The starting design is a helical minibinder of 86 residues, set against a bacterial PIN domain-containing protein.

Starting design: MVAKLASMIKPGMSAAELRAVFAKIEKYGKYVDSQIADNQNAYESSDDSSDAAEKRYLDRKLALRKEYFALARLEFKIIRRLKKLQ

Target: MIGVDTNVLARYFVAEDDAGAATERQHRAARDLIESGQPLFLAKTVALELEWVLRGYYGFPVEKVLQVFDHLLAHPGLTAEDRPALEQAVAGVGNGLDFADALHHASCRSCEAMASFDDRGFVRRSRQLNLAPRLFVPARS

Here is the predicted structure of the unmutated complex.
Amino acid sequence: MIGVDTNVLARYFVAEDDAGAATERQHRAARDLIESGQPLFLAKTVALELEWVLRGYYGFPVEKVLQVFDHLLAHPGLTAEDRPALEQAVAGVGNGLDFADALHHASCRSCEAMASFDDRGFVRRSRQLNLAPRLFVPARS
Amino acid sequence: MVAKLASMIKPGMSAAELRAVFAKIEKYGKYVDSQIADNQNAYESSDDSSDAAEKRYLDRKLALRKEYFALARLEFKIIRRLKKLQ
């Protein structure tokens, strides 16, 4: 089983205009690996970074990034670290959460609660969505 | 069809031309998604549990996923060009 780094996935999905020969070779190598049918592993941290690279760095619409993630997670032979949390995070973005927030929360599902200072965004939205575990803003003594 | 759509993305295209090709890619992407669903429904509703039936299902599933990712790459390419034209 082969772990796939963020830069391999990014090269697979994103072609650069005026890319040099080295970049084009990397795209072809990434495609050959991902489409080989070999068992692949997606680390949770790689999934988190890839979402930011596609949405944040490249500026792709969040809807397209989520569609790509749905198909990536359904890719035959791909094993995802903590797949339930990744799937929950994708669904959470559909409900208006930031992907990182949703993944962090999904990864804390066995916790009593989650602390966050993002009262107007993450905490407020978690209450609107009735998320469990609950989020709270730590108070000063 | 992916090759045909890819050939429509040429240097120097206007934003309107790029959006027109993007719409064609999205339309075909919806078709690919429907084929993914049809392949799964056909397999799940079949009485044929043979290894050959499973292999046909898995092979088509892989081919359809590859086609979707190829379309996604084309969509990302157009989106980047549209951002440069702004």

Every structure and binding outcome here comes from prediction, not measurement.

The binder's third helix supplies most of the interface. Its Phe69, Phe76 and Ile79 cover a largely hydrophobic target surface that includes Tyr12, Phe13, Phe60 and Val68, while its Arg80 pairs with target Glu16. From the second helix, Glu26 forms a salt bridge with target Lys64, and Asp33 hydrogen-bonds to target His71.

## Candidate 1

R73D+F76M is predicted to be severely damaging relative to the start. Binder Arg73 had bonded to target Tyr12 and Glu35, and Phe76 had rested against target Phe13, Phe60 and Val68. The variant cannot be placed reliably, so repulsion between the new aspartate and Glu35 is only a possible cause.

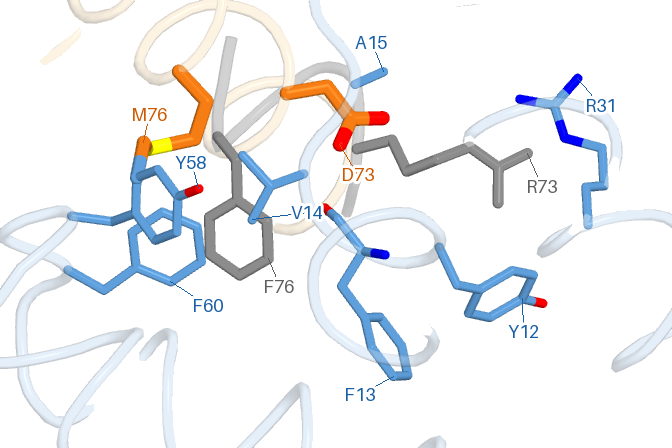
R73D+F76M near target Tyr12, Phe13 and Phe60, with old side chains gray, new ones orange and target residues blue. Throughout, dashed lines are the polar contacts of just the one model drawn; only those that persist from model to model count as bonds in the text.

## Candidate 2

Y68L+R73Y+E75W is also predicted to be highly damaging. It alters a contact with target His71 and removes the charges that paired with target Glu35 and Lys64. No dependable binding arrangement emerges to show which loss matters.

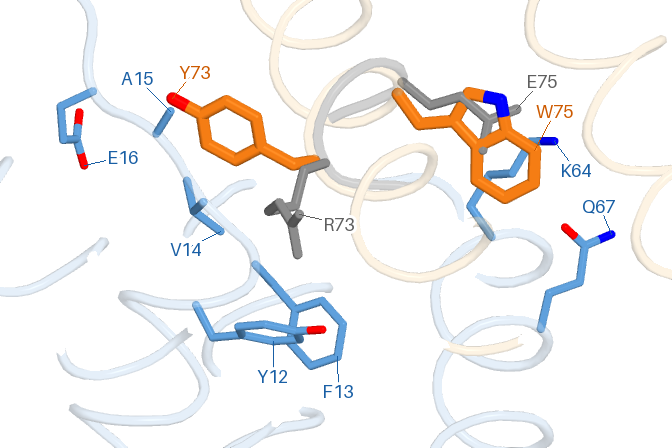
R73Y+E75W overlaid on the earlier pose, near target Tyr12, Phe13 and Lys64.

## Candidate 3

K66L+A72L is predicted to be strongly advantageous. Binder Ala72 only grazed target Val68, whereas leucine reaches both Val68 and Gln67, plausibly filling a gap. Binder Leu66 stays against target Glu35 but gives up lysine's hydrogen bond to its backbone. Neither mutation is isolated, and both enter the running best.

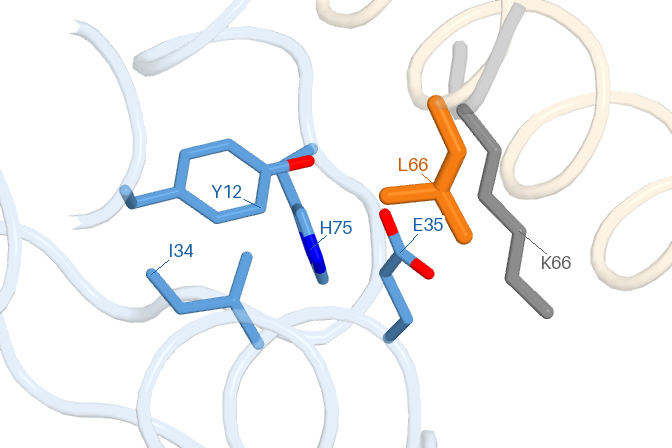
K66L beside target Ile34 and Glu35.

## Candidate 4

For D33Q+F69E+L72Q, the predicted effect is severely damaging. Binder Phe69 had nestled among target Tyr12, Phe13, His71 and Leu72, where burying a carboxylate should be costly. The glutamines also replace the binder's hydrogen-bonding Asp33 and nonpolar Leu72. With no trustworthy model of the complex, the blame cannot be divided.

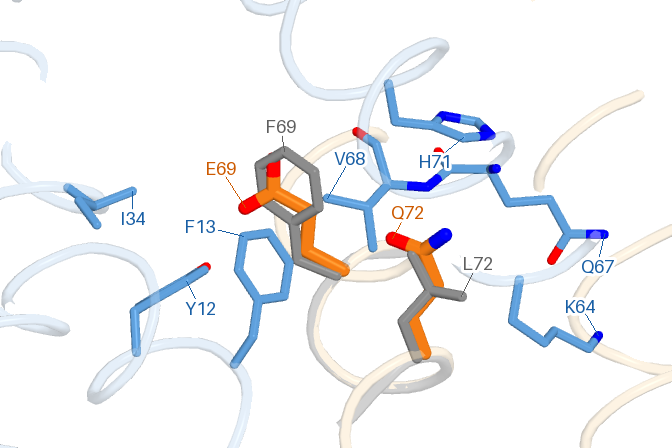
F69E+L72Q overlaid on the earlier pose, near target Phe13, Val68 and His71.

## Candidate 5

L58M+R65L+R73M is predicted to be advantageous and becomes the running best. Binder Leu65 keeps contact with target His71 and Ala74, and Met73 with target Tyr12 and Phe13, although the arginines' polar bonds are gone. Nonpolar contact apparently suffices at both sites. Binder residue 58 still only brushes target Pro76.

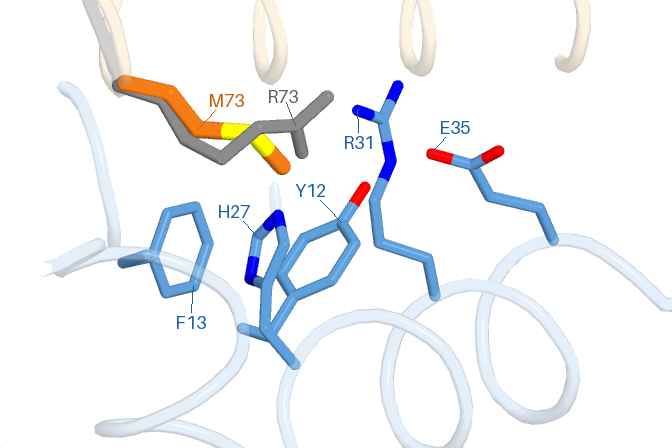
R73M among target Tyr12, Phe13, Arg31 and Glu35.

## Candidate 6

L72K+F76L is predicted to be very damaging. The binder shifts to another pose, with its Lys72 against target Phe60 and its Leu76 skimming target Tyr58. One likely reason is that a charge fits poorly where leucine lay against target Val68.

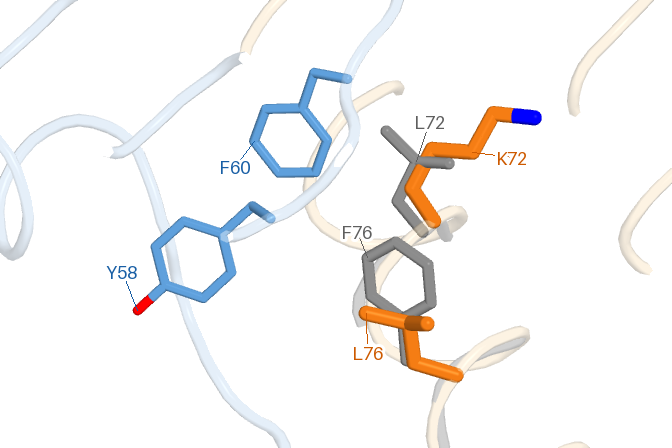
L72K+F76L near target Tyr58 and Phe60, with the old binder overlaid on the new pose.

## Candidate 7

The prediction for E26Q+D33S+L66R is strongly damaging. Binder Arg66 gains a hydrogen bond to the backbone of target Glu35, but the second helix loses its salt bridge to target Lys64 and its hydrogen bond to target His71. Those links may anchor that helix.

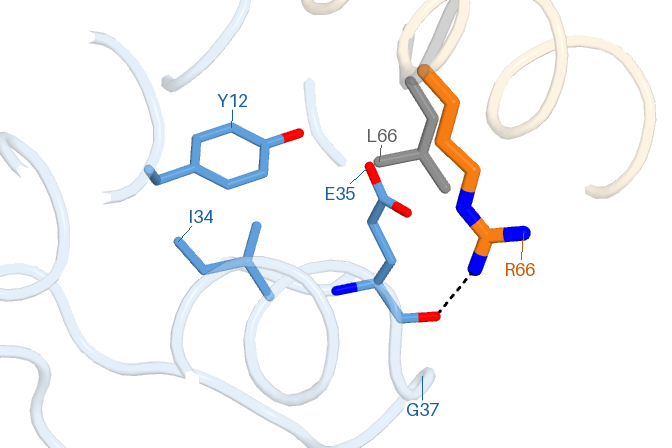
L66R beside target Ile34, Glu35 and Gly37.

## Candidate 8

E26I+F69M+E75L is predicted to be severely damaging. Both acidic partners of target Lys64 disappear, together with the binder ring that met target Tyr12 and Phe13. Either loss could matter, but the variant's placement is too uncertain to tell.

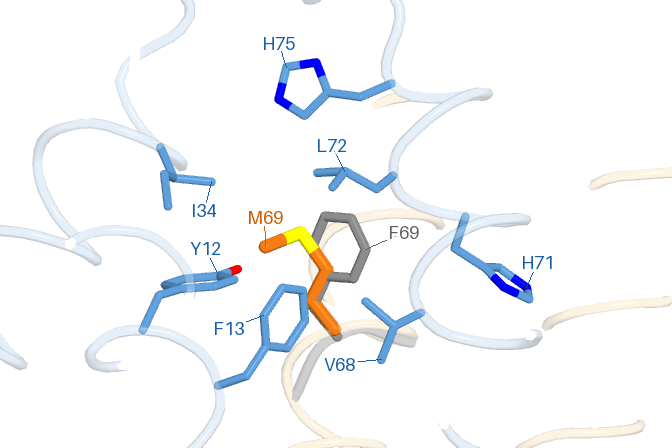
F69M overlaid on the earlier pose, among target Tyr12, Phe13, His71 and Leu72.

## Candidate 9

K83L is predicted to be tolerated, with no real change, and is not carried forward. Binder Lys83 hydrogen-bonded to the backbone of target Tyr58 and Gly59, which leucine hardly reaches. These bonds seem to add little, perhaps because water can replace them.

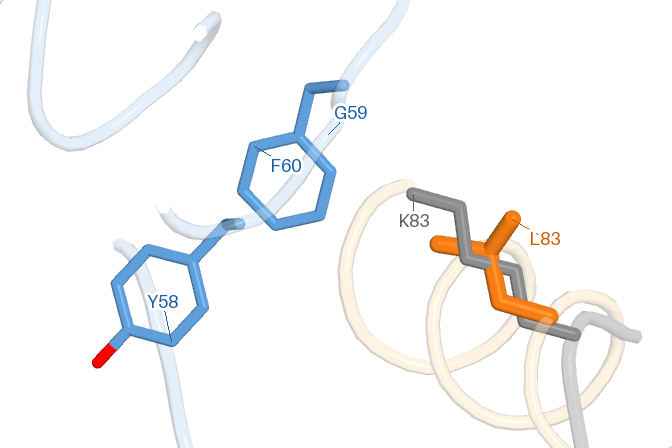
K83L beside target Tyr58 and Gly59.

## Candidate 10

On its own, D33H is predicted to be damaging. Both side chains hydrogen-bond to target His71, so the contacts do not explain the difference. A compact carboxylate may simply be the better partner for that imidazole.

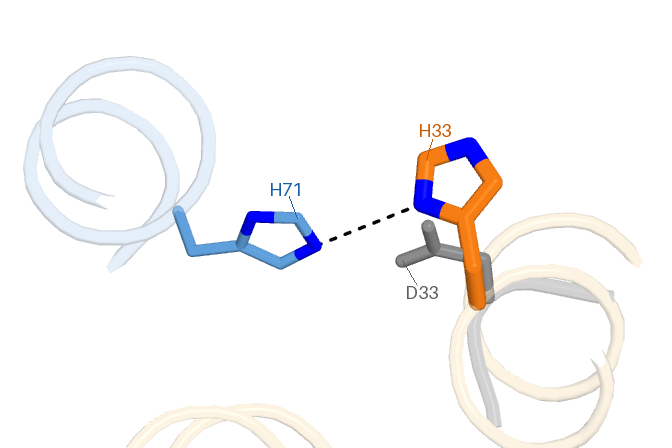
D33H facing target His71.

## Candidate 11

E75W is likewise predicted to be damaging. Tryptophan still lies against target Lys64 but cannot form glutamate's salt bridge, which suggests that charge matters more than bulk here.

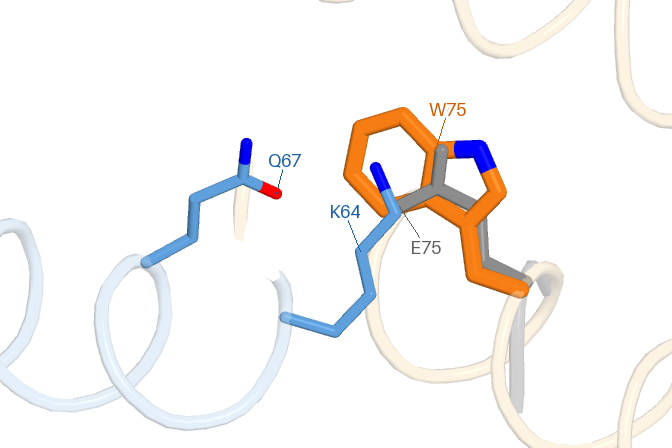
E75W beside target Lys64 and Gln67.

## Candidate 12

L65V is predicted to be advantageous and joins the running best. Valine retains the contacts with target His71 and Ala74 and adds His75, while binder Lys61 regains target Pro76. The shorter side chain may let the helix settle more snugly.

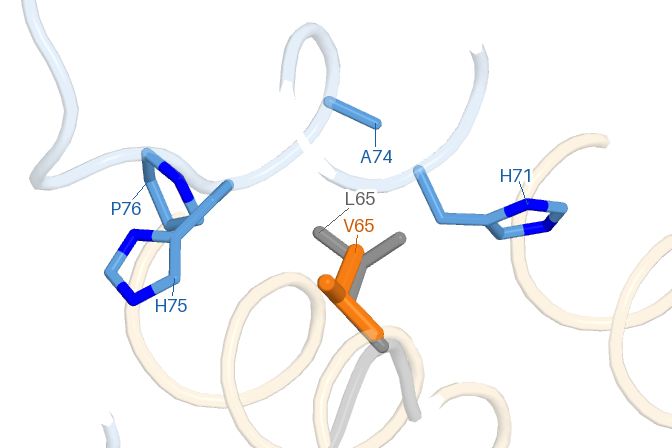
L65V against target His71, Ala74 and His75.

## Candidate 13

K61A+L66N+R81L is predicted to be tolerated, leaving the running best unchanged. Binder Ala61 keeps target Pro76 but loses Ala74, and Asn66 hydrogen-bonds to the backbone of target Glu35. Binder Arg81 had only a glancing contact with target Asp17 to lose. These positions appear permissive.

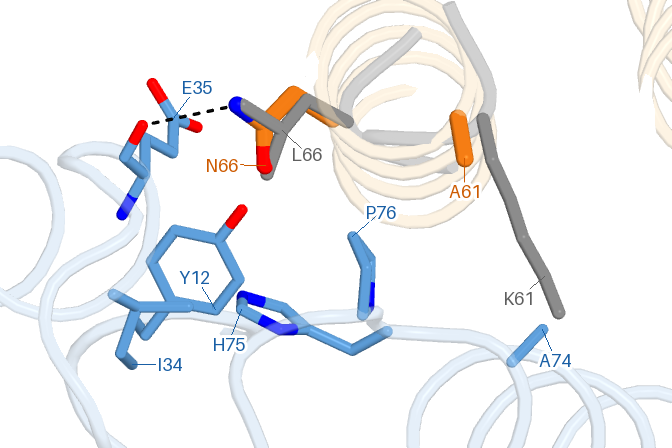
K61A+L66N near target Glu35, Ala74 and Pro76.

## Candidate 14

Alone, F76L is predicted to be tolerated, but it brings no gain and is not kept. Leucine still meets target Phe13 and Phe60, though no longer Lys64 or Val68. This points to L72K, or the combination, as the trouble in candidate 6.

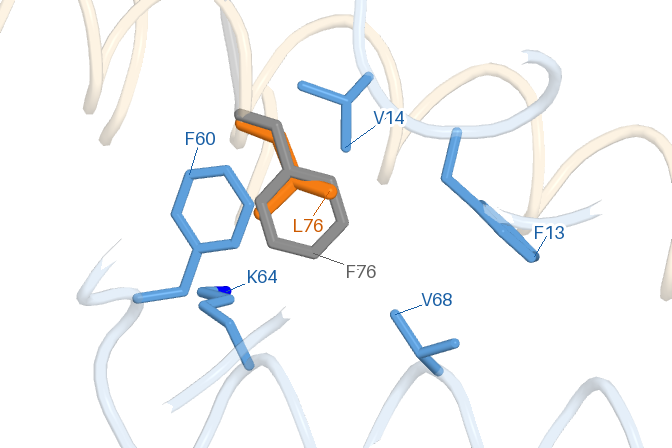
F76L among target Phe13, Phe60 and Val68.

## Candidate 15

Y28E+M73R is predicted to be neutral, so the running best stands. Binder residue 28 makes no lasting contact in either form. Binder Arg73 recovers its bonds to target Tyr12 and Glu35 but approaches target Arg31, so attraction and repulsion may cancel. R73M therefore may not explain the gain in candidate 5.

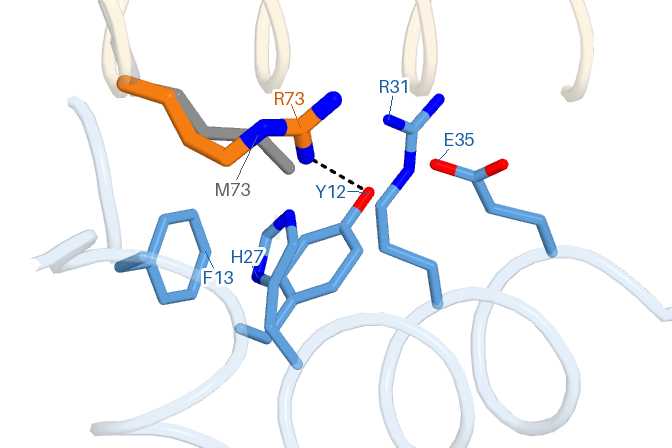
M73R among target Tyr12, Arg31 and Glu35.

## Candidate 16

I36V+E75I+I79R is predicted to be highly damaging. Binder Ile75 cannot form the salt bridge to target Lys64, and Arg79 brings a charge against the target's nonpolar Phe60 and Pro61. Both are plausible causes, while binder residue 36 loses only a faint contact with target His71.

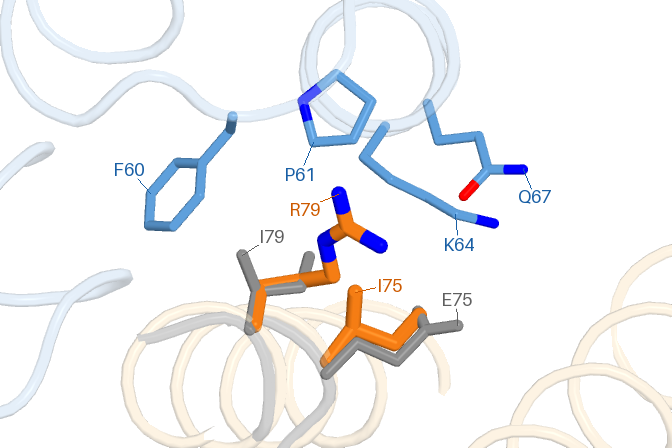
E75I+I79R near target Phe60, Pro61 and Lys64.

## Candidate 17

E26V+Y68R+M73G is predicted to be damaging. Binder Arg68 preserves tyrosine's contacts with target Gln67 and His71. The cost more likely comes from Val26, which cannot pair with target Lys64, or from Gly73, which largely uncovers target Tyr12 and Phe13 and may loosen the helix.

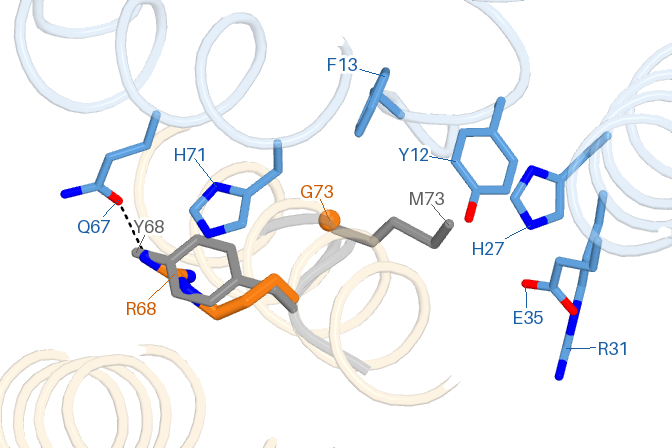
Y68R+M73G near target Tyr12, Phe13, Gln67 and His71.

## What this target wants

The best design overall is candidate 12, which carries L58M+R65V+K66L+A72L+R73M and is predicted to bind far better than the start.

Final design: MVAKLASMIKPGMSAAELRAVFAKIEKYGKYVDSQIADNQNAYESSDDSSDAAEKRYMDRKLALVLEYFALLMLEFKIIRRLKKLQ

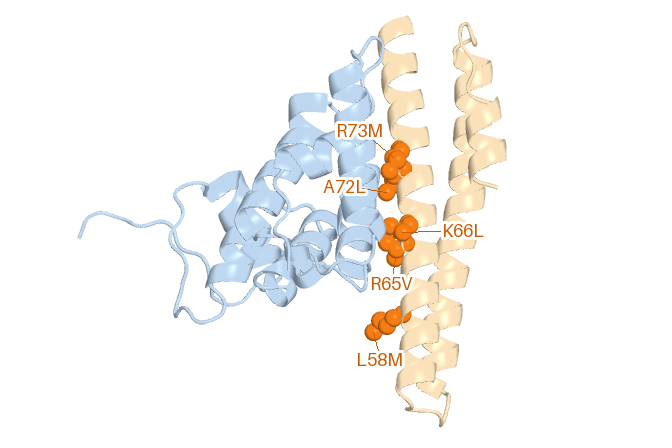
The final complex, with the target pale blue, the binder pale orange and side chains that differ from the start as orange spheres.

The predictions favor a hydrophobic stripe along the binder's third helix: phenylalanine at 69 against target Tyr12 and Phe13, leucine at 72 over target Val68, and phenylalanine or leucine at 76 with isoleucine at 79 around target Phe60. At binder position 65, compact valine is preferred to leucine. Position 73 accepts methionine or arginine, both long enough to cover target Tyr12 and Phe13.

Beside this stripe, the predictions favor acidic binder residues: Asp33 for target His71, and Glu75, probably with Glu26, for target Lys64. Binder positions 28, 61, 66, 81 and 83 appear more forgiving. The changes to avoid are removing those acids and placing charge at 69, 72 or 79, although the latter warning rests on combined mutations.